Nanobody mutants against an Evansella DUF2524 family protein

The target was a DUF2524 family protein from Evansella, or possibly one domain of it, with this sequence: MTNSNYLHGAVEQIQQVITNAEEQLLESKKVEHNNAEEYTSAQVELEEANMQLDRMIHSANPDQRDQLIRLQQQLHQLQNKMILGL

The binder was a 122-residue nanobody (VHH), which started from this sequence: QVQLQESGGGLVQPGGSLTLSCAASGYQNGKTIIGWFRQAPGKENEGVAAIPDDDPIETYADSVKGRFTISRDNAKDTVYLRMNSLKPEDTAIYYCASLELSSDTPMIDDYWGQGTQVTVSS

In silico complex, binder last:
Amino acid sequence: MTNSNYLHGAVEQIQQVITNAEEQLLESKKVEHNNAEEYTSAQVELEEANMQLDRMIHSANPDQRDQLIRLQQQLHQLQNKMILGL
Amino acid sequence: QVQLQESGGGLVQPGGSLTLSCAASGYQNGKTIIGWFRQAPGKENEGVAAIPDDDPIETYADSVKGRFTISRDNAKDTVYLRMNSLKPEDTAIYYCASLELSSDTPMIDDYWGQGTQVTVSS
Repeated sequence: MTNSNYLHGAVEQIQQVITNAEEQLLESKKVEHNNAEEYTSAQVELEEANMQLDRMIHSANPDQRDQLIRLQQQLHQLQNKMILGL
Repeated sequence: QVQLQESGGGLVQPGGSLTLSCAASGYQNGKTIIGWFRQAPGKENEGVAAIPDDDPIETYADSVKGRFTISRDNAKDTVYLRMNSLKPEDTAIYYCASLELSSDTPMIDDYWGQGTQVTVSS
């Protein structure tokens, strides 16, 4: 089913932010450590994406809302992992 | 200013239980994630468990899953770490920390308590 969704571009951007943060988390675990500034920037971008996602959830129809809530749960778990360094 | 105070540490035998408390105050605007960390002598600091302030999605290190539980009592501004089935390798200084995520600035502030000693020994 092809869905012309007003949120499609925003969801893709949020997923890219999540992917980058996951990469920074993996890089932080290497013996030859990565740049701490990049790790912090990823955490900031995640919270900016979270706030955007919050707004999208409030304006979404029921089908889109379910999808957005699941994405937000993934984002929150990643935020927790990054604070813990897991 | 965020202020954090840990309590509840002590000496227990293997298989025993302890509950740590982290009293927290002075949260900034935005999102706060409270985490427990531990550091054993000669080892790196490691994350144990975390809980955000707005959605209680708990996250645990693999080494403590099923044995430790993090929870938050917002009425008391306190985060707890219930530790069951304690092992000698859980021996460490346990720190409560908060990560403050501001919606208005591209900055992250972290705040740490003074730590509480947990010793698991027969």

The site was almost entirely helical and drew on two stretches of the target. One ran from Thr40 to Asp54 and was rich in acidic residues. The other ran from Gln72 to Leu86, with polar side chains leading into hydrophobic Ile83 and Leu84. Numbering is sequential along each chain and follows no antibody scheme. The structures and binding effects described here, however plausible, were computed rather than measured. Each mutant was made from the current lead and compared with it, beginning with the starting design.

The first mutant changed leucine 101 to serine in CDR3, where the leucine had packed against target Glu47. With the binder modified in this way, its predicted affinity fell sharply, and the mutation was dropped. No reliable pose emerged. Serine was probably too small to cover the surface that leucine had reached.

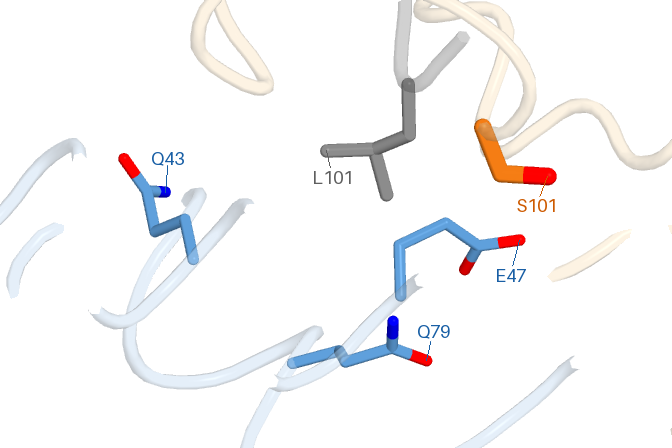
Leucine 101 to serine near target Gln43, Glu47 and Gln79, with the old side chain in gray, the new one in orange and target residues in blue. Here and below, any dashes link polar atoms that lie close in one sampled model; a bond that most other predictions lack is treated as absent in the text.

The next mutation was alanine 50 to lysine in CDR2. The alanine had rested on target Asn80 and Leu84. Model output for this mutant showed severely impaired binding, and it was discarded. The complex could not be placed with confidence, perhaps because a long, charged side chain did not fit where a methyl group had sat against the helix.

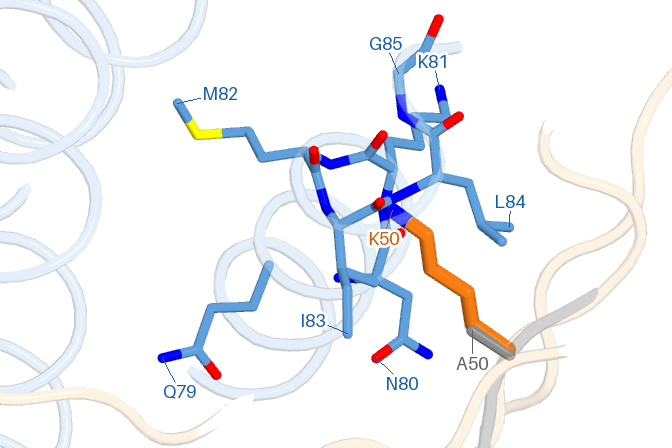
Alanine 50 to lysine, overlaid on the earlier pose, near target Asn80, Ile83 and Leu84.

Proline 106 to leucine altered a CDR3 residue that had only grazed target Val44. Predicted binding was essentially unchanged relative to the current lead, so proline stayed. The leucine did pack against target Val44 and Glu48, but extra nonpolar contact beside an acidic residue seemed to be worth little.

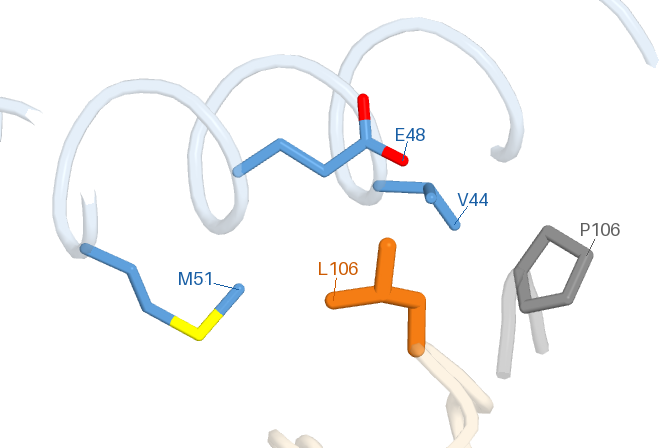
Leucine in place of proline 106, with target Val44, Glu48 and Met51.

Leucine 101 to tyrosine returned to the binder position that lay against target Glu47. Through this change the expected affinity rose, and the mutant became the current lead. Tyrosine kept the Glu47 contact and also reached target Gln43. Its broad ring probably covered more of the helix, while its hydroxyl suited the polar surroundings.

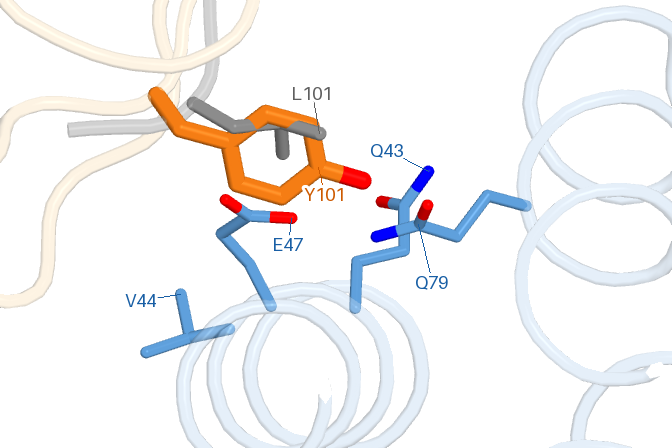
Leucine 101 to tyrosine beside target Gln43, Val44, Glu47 and Gln79.

One mutant combined alanine 50 to glycine, tyrosine 101 to arginine and proline 106 to asparagine. The alanine had touched target Asn80 and Leu84, the tyrosine Gln43 and Glu47, and the proline, lightly, Val44 and Glu48. The model reported impaired binding, and the set was not kept. In a shifted pose, binder Gly50 hardly reached target Leu84, Arg101 lay on target Gln79 and Ile83, and Asn106 had no stable partner. Binder Lys31 lost its hold on target Glu47 and Gln79, while binder Ile33 traded Gln79 for Asn80. This mutant alone could not show which mutation was responsible.

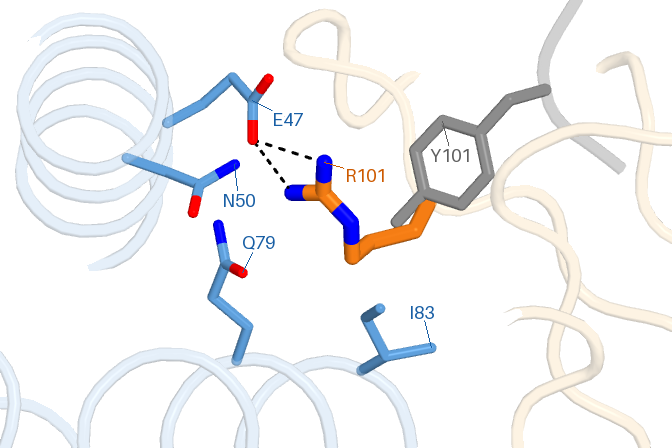
Tyrosine 101 to arginine, with the old binder overlaid on the new pose, near target Glu47, Gln79 and Ile83.

Tyrosine 101 to lysine replaced the ring on target Gln43 and Glu47 with a flexible, positively charged chain. Binding was predicted to be much weaker than for the current lead, and tyrosine was retained. No dependable pose was found. Although lysine can pair with glutamate, this position appeared to need broad packing more than an opposite charge.

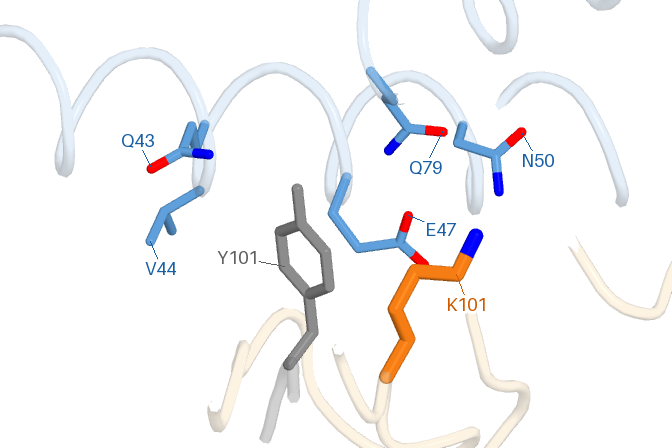
Lysine in place of tyrosine 101, near target Gln43, Val44 and Glu47.

Alanine 50 to serine was paired with aspartate 55 to proline, both in CDR2. The alanine had packed on target Asn80 and Leu84, and the aspartate had lain against target His76 and hydrogen-bonded to it. Predicted affinity dropped steeply, and neither mutation was carried forward. The pose was uncertain. Serine added polarity beside a leucine, and proline removed a hydrogen-bonding group and constrained the loop, so either could have done the damage.

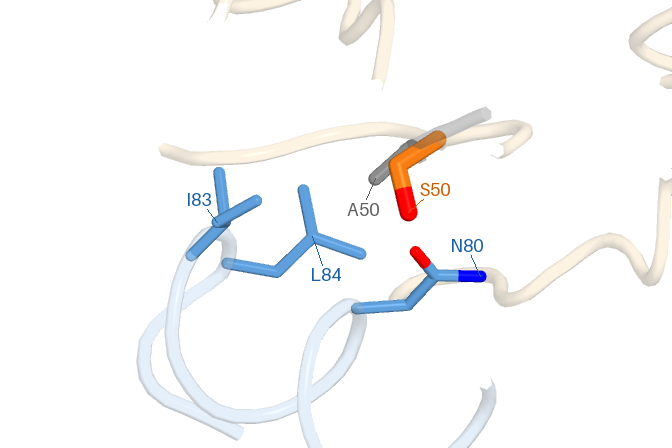
Alanine 50 to serine beside target Asn80, Ile83 and Leu84.

Tyrosine 101 to arginine was then made alone, again removing the ring from target Gln43 and Glu47. The model indicated poorer binding, and the current lead stood. Arginine packed on target Glu47 and Gln79 in a shifted pose, where binder Lys31 lost its hydrogen bond to Gln79 and binder Ile108 left Gln43. Its flat guanidinium group may have imitated the ring better than lysine could. This mutation might by itself have explained the decline of the earlier triple mutant.

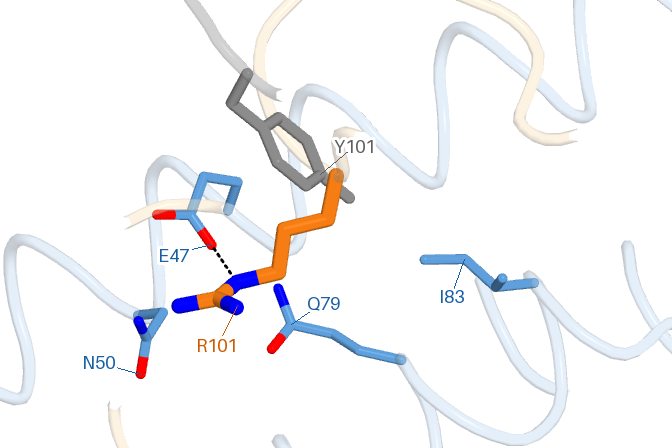
Tyrosine 101 to arginine, with the old binder superposed on the new pose, among target Glu47, Asn50, Gln79 and Ile83.

Aspartate 54 to tryptophan in CDR2 came with isoleucine 108 to valine in CDR3. The binder's aspartate had hydrogen-bonded to target Asn50, and the isoleucine had packed on target Gln43 and Val44. Relative to the current lead, computed binding was greatly weakened, and both were rejected. The model gave no trustworthy pose. A bulky ring in place of a small polar partner, a shorter hydrophobic side chain, or both could have been the cause.

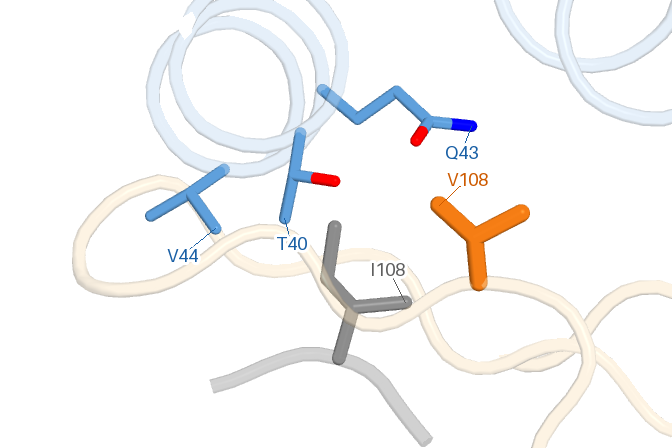
Isoleucine 108 to valine, overlaid on the earlier pose, with target Thr40, Gln43 and Val44.

Isoleucine 33 to leucine changed a CDR1 residue that sat on target Gln79 and Ile83. Modified in this way, the binder lost much of its predicted affinity, so isoleucine stayed. No convincing pose remained. Since the two residues are isomers, shape was the likely issue: isoleucine branches at the beta carbon, next to the backbone, and leucine one carbon farther out.

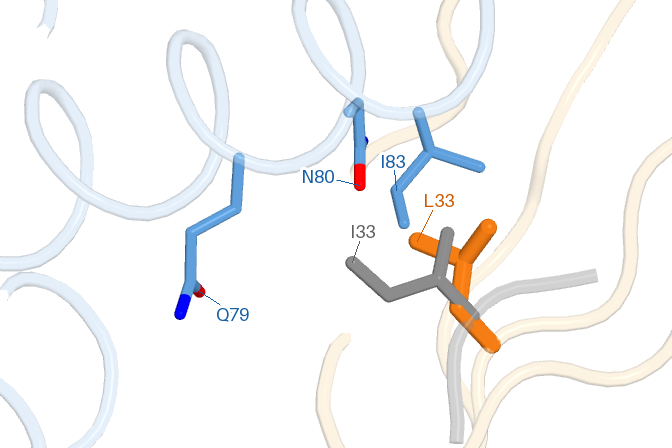
Isoleucine 33 to leucine against target Gln79, Asn80 and Ile83.

Lysine 31 to arginine was also in CDR1. The lysine had packed against target Glu47, formed a salt bridge with it and hydrogen-bonded to target Gln79. Model output showed binding about unaltered, and the mutation was not adopted. Arginine reproduced the salt bridge and hydrogen bond without the packing. Binder Thr59 gained a hydrogen bond to target Gln77 while binder Ile33 lost touch with Gln79, and these small changes may have cancelled out.

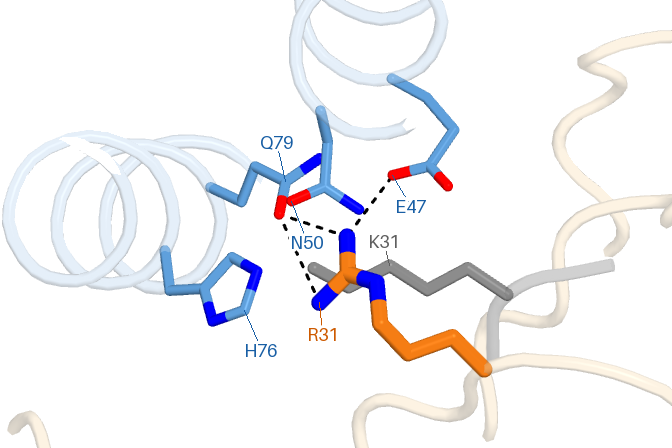
Lysine 31 to arginine near target Glu47, Asn50, His76 and Gln79.

Proline 52 to asparagine changed a CDR2 residue that had packed on target Asn80. Predicted binding improved, and this mutant took over as the current lead. The asparagine lay against target His76 and hydrogen-bonded to Gln79, and binder Thr59 now packed on and hydrogen-bonded to target Gln77. A compact amide probably suited this polar stretch better than proline, enough to offset binder Asp54 coming close to the like charge of target Glu47.

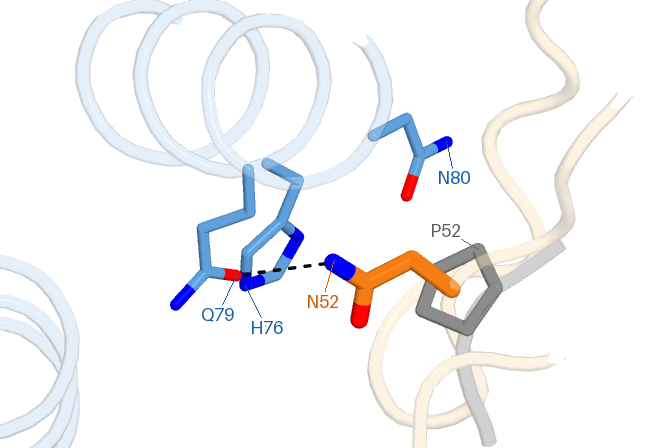
Proline 52 to asparagine with target His76, Gln79 and Asn80.

Lysine 31 to arginine was repeated in this new background, where the lysine still engaged target Glu47 and Gln79. This time the expected affinity fell, and lysine was kept. Arginine held the salt bridge to Glu47 and hydrogen-bonded to target His76 and Gln79, but binder Asn52 lost its bond to Gln79 and binder Asp54 its bond to target Asn50. The larger side chain may have competed with Asn52, which would explain why the swap had been tolerated beside proline.

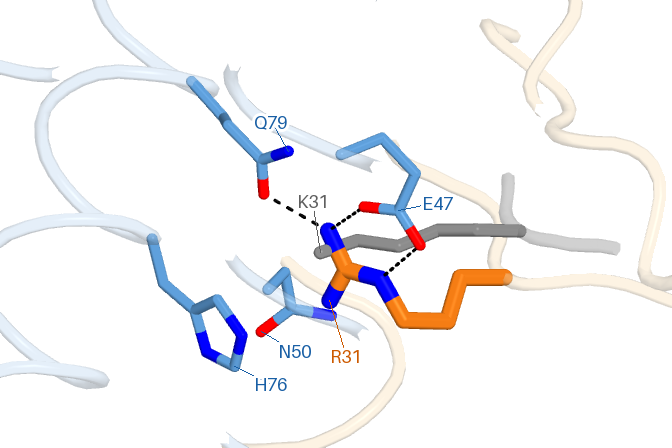
Arginine in place of lysine 31, beside target Glu47, Asn50, His76 and Gln79.

Another mutant joined alanine 50 to phenylalanine, isoleucine 51 to serine and tyrosine 101 to lysine. The alanine had touched target Asn80 and Leu84, the isoleucine had brushed Asn80, and the tyrosine had packed on Glu47. The model returned heavily impaired binding, and all three were dropped. There was no reliable pose. Lysine 101 had already been very damaging alone, so little could be learned about the other two.

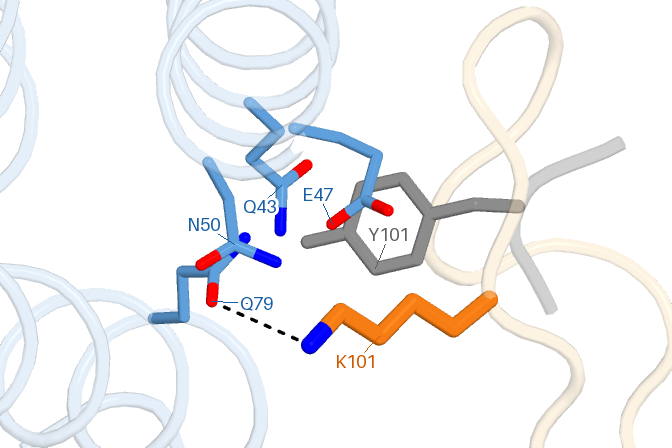
Tyrosine 101 to lysine near target Gln43, Glu47, Asn50 and Gln79.

Asparagine 52 to lysine replaced the binder amide that lay on target His76 and hydrogen-bonded to Gln79. Against the current lead, predicted binding was far weaker, and asparagine stayed. The model could not settle on a pose. Both proline and asparagine had been accommodated here, suggesting that lysine was too long or that its charge was unwelcome.

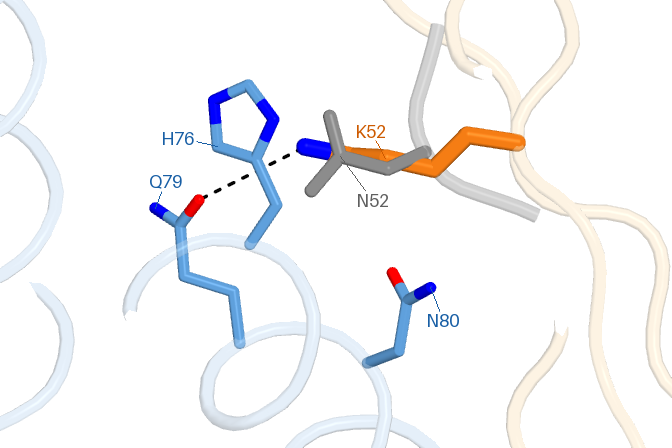
Asparagine 52 to lysine beside target His76, Gln79 and Asn80.

Asparagine 52 to valine, threonine 59 to asparagine and tyrosine 101 to valine were made together. Binder Asn52 had engaged target His76 and Gln79, and Tyr101 had covered target Glu47. Binder Thr59 had hydrogen-bonded to target Gln77 and Asn80 and packed on both and on Leu84. Computed affinity fell a long way, and the mutant was set aside. No credible pose resulted. The loss of the amide, the threonine or the ring could each have contributed.

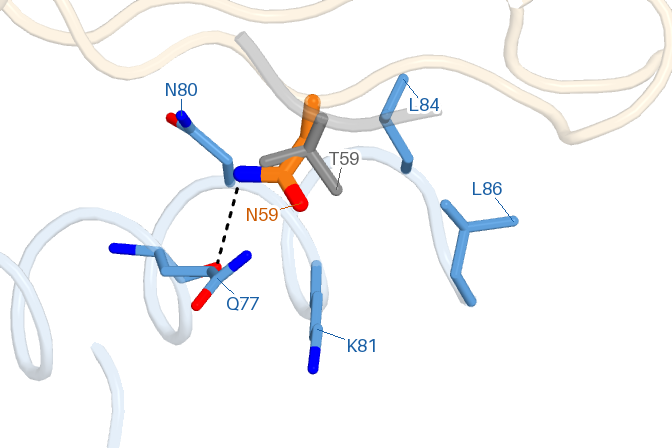
Threonine 59 to asparagine among target Gln77, Asn80, Lys81 and Leu84.

Proline 106 to arginine was combined with aspartate 110 to arginine in CDR3. The proline had only skimmed target Val44 and Glu48, and the aspartate had made no lasting contact. Model output showed improved binding, and both mutations entered the current lead. Binder Arg106 packed on target Glu48 and formed a salt bridge with it, while binder Arg110 hydrogen-bonded to the backbone of target Ile83. Charge pairing may have supplied what leucine 106 had lacked, and a more positive loop plausibly suited the acidic site, but neither arginine was tested alone.

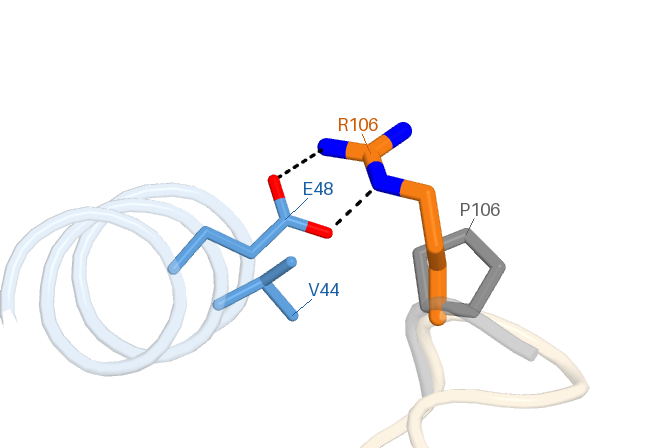
Proline 106 to arginine with target Val44 and Glu48.

Lysine 31 to glycine came with asparagine 52 to proline. The lysine had bridged target Glu47 and Gln79, and the asparagine by now packed on target His76 and hydrogen-bonded to its backbone, to Gln79 and to Asn80. Binding was predicted to weaken relative to the current lead, which was retained. Glycine scarcely reached Glu47, and proline packed on His76 and Asn80 without hydrogen bonds. Binder Asp55 gained a bond to target His76, but binder Asp54 and Thr59 lost theirs to target Asn50 and Gln77. Thinning this polar network was the likely cost, in line with the earlier preference for asparagine.

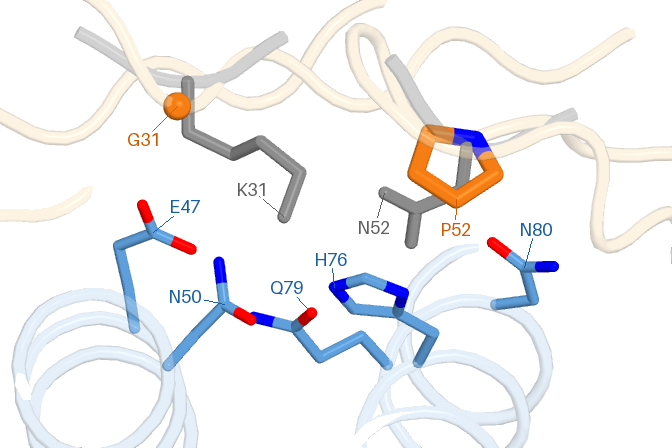
Asparagine 52 to proline and lysine 31 to glycine, near target Glu47, His76, Gln79 and Asn80.

Glycine 30 to arginine and isoleucine 33 to valine in CDR1 were joined by glutamate 58 to threonine in CDR2. The glycine had no steady partner, the isoleucine had packed on target Gln79 and Ile83, and the glutamate had grazed target Gln77 and Asn80. With these changes the predicted affinity rose, and the mutant became the current lead. Binder Arg30 formed a salt bridge with target Glu47 and packed on Met51, apparently taking over from binder Lys31, which lost its contacts with Glu47 and Gln79. Binder Thr32 also settled against Glu47. Valine, beta-branched like isoleucine, kept the old contacts and added target Asn80, while binder Thr58 remained marginal. The gain could not be assigned to any one mutation.

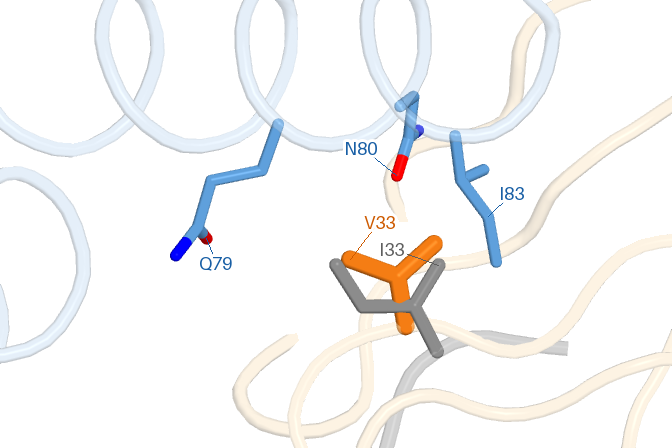
Isoleucine 33 to valine against target Gln79, Asn80 and Ile83.

That mutant was the best overall, with a confidently modelled interface and far better predicted binding than the starting design. It carried Arg30, Val33, Asn52, Thr58, Tyr101, Arg106 and Arg110, and its sequence was: QVQLQESGGGLVQPGGSLTLSCAASGYQNRKTVIGWFRQAPGKENEGVAAINDDDPITTYADSVKGRFTISRDNAKDTVYLRMNSLKPEDTAIYYCASLEYSSDTRMIDRYWGQGTQVTVSS

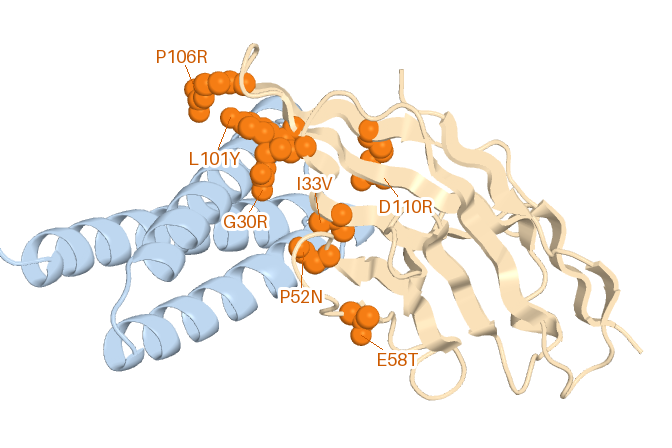
The final complex, with the target in pale blue, the binder in pale orange and side chains that differ from the start as orange spheres.

On the target's acidic stretch, the predictions favored an aromatic ring with positive charges nearby. Binder Tyr101 finally packed on target Glu47, Glu48 and Met51 and hydrogen-bonded to Glu48. Binder Arg30 and Arg106 paired with Glu47 and Glu48 respectively, although each arrived with other mutations. Binder Ile108 covered target Gln43 and Val44, and binder Asp54 bonded to target Asn50 despite lying near the target's own Asp54.

On the other stretch, they favored compact, closely fitting side chains. Binder Asn52 and Thr59 supplied hydrogen bonds to target Gln77, Gln79 and Asn80, with binder Ile57 packing on Gln73 and Gln77. A beta-branched residue at binder position 33 and a small alanine at 50 joined binder Phe37 and Leu99 over target Ile83 and Leu84, and binder Arg110 reached the Ile83 backbone. The predictions argued against serine, lysine or arginine at binder position 101, lysine at 50 or 52, leucine at 33, and arginine at 31 once Asn52 was present.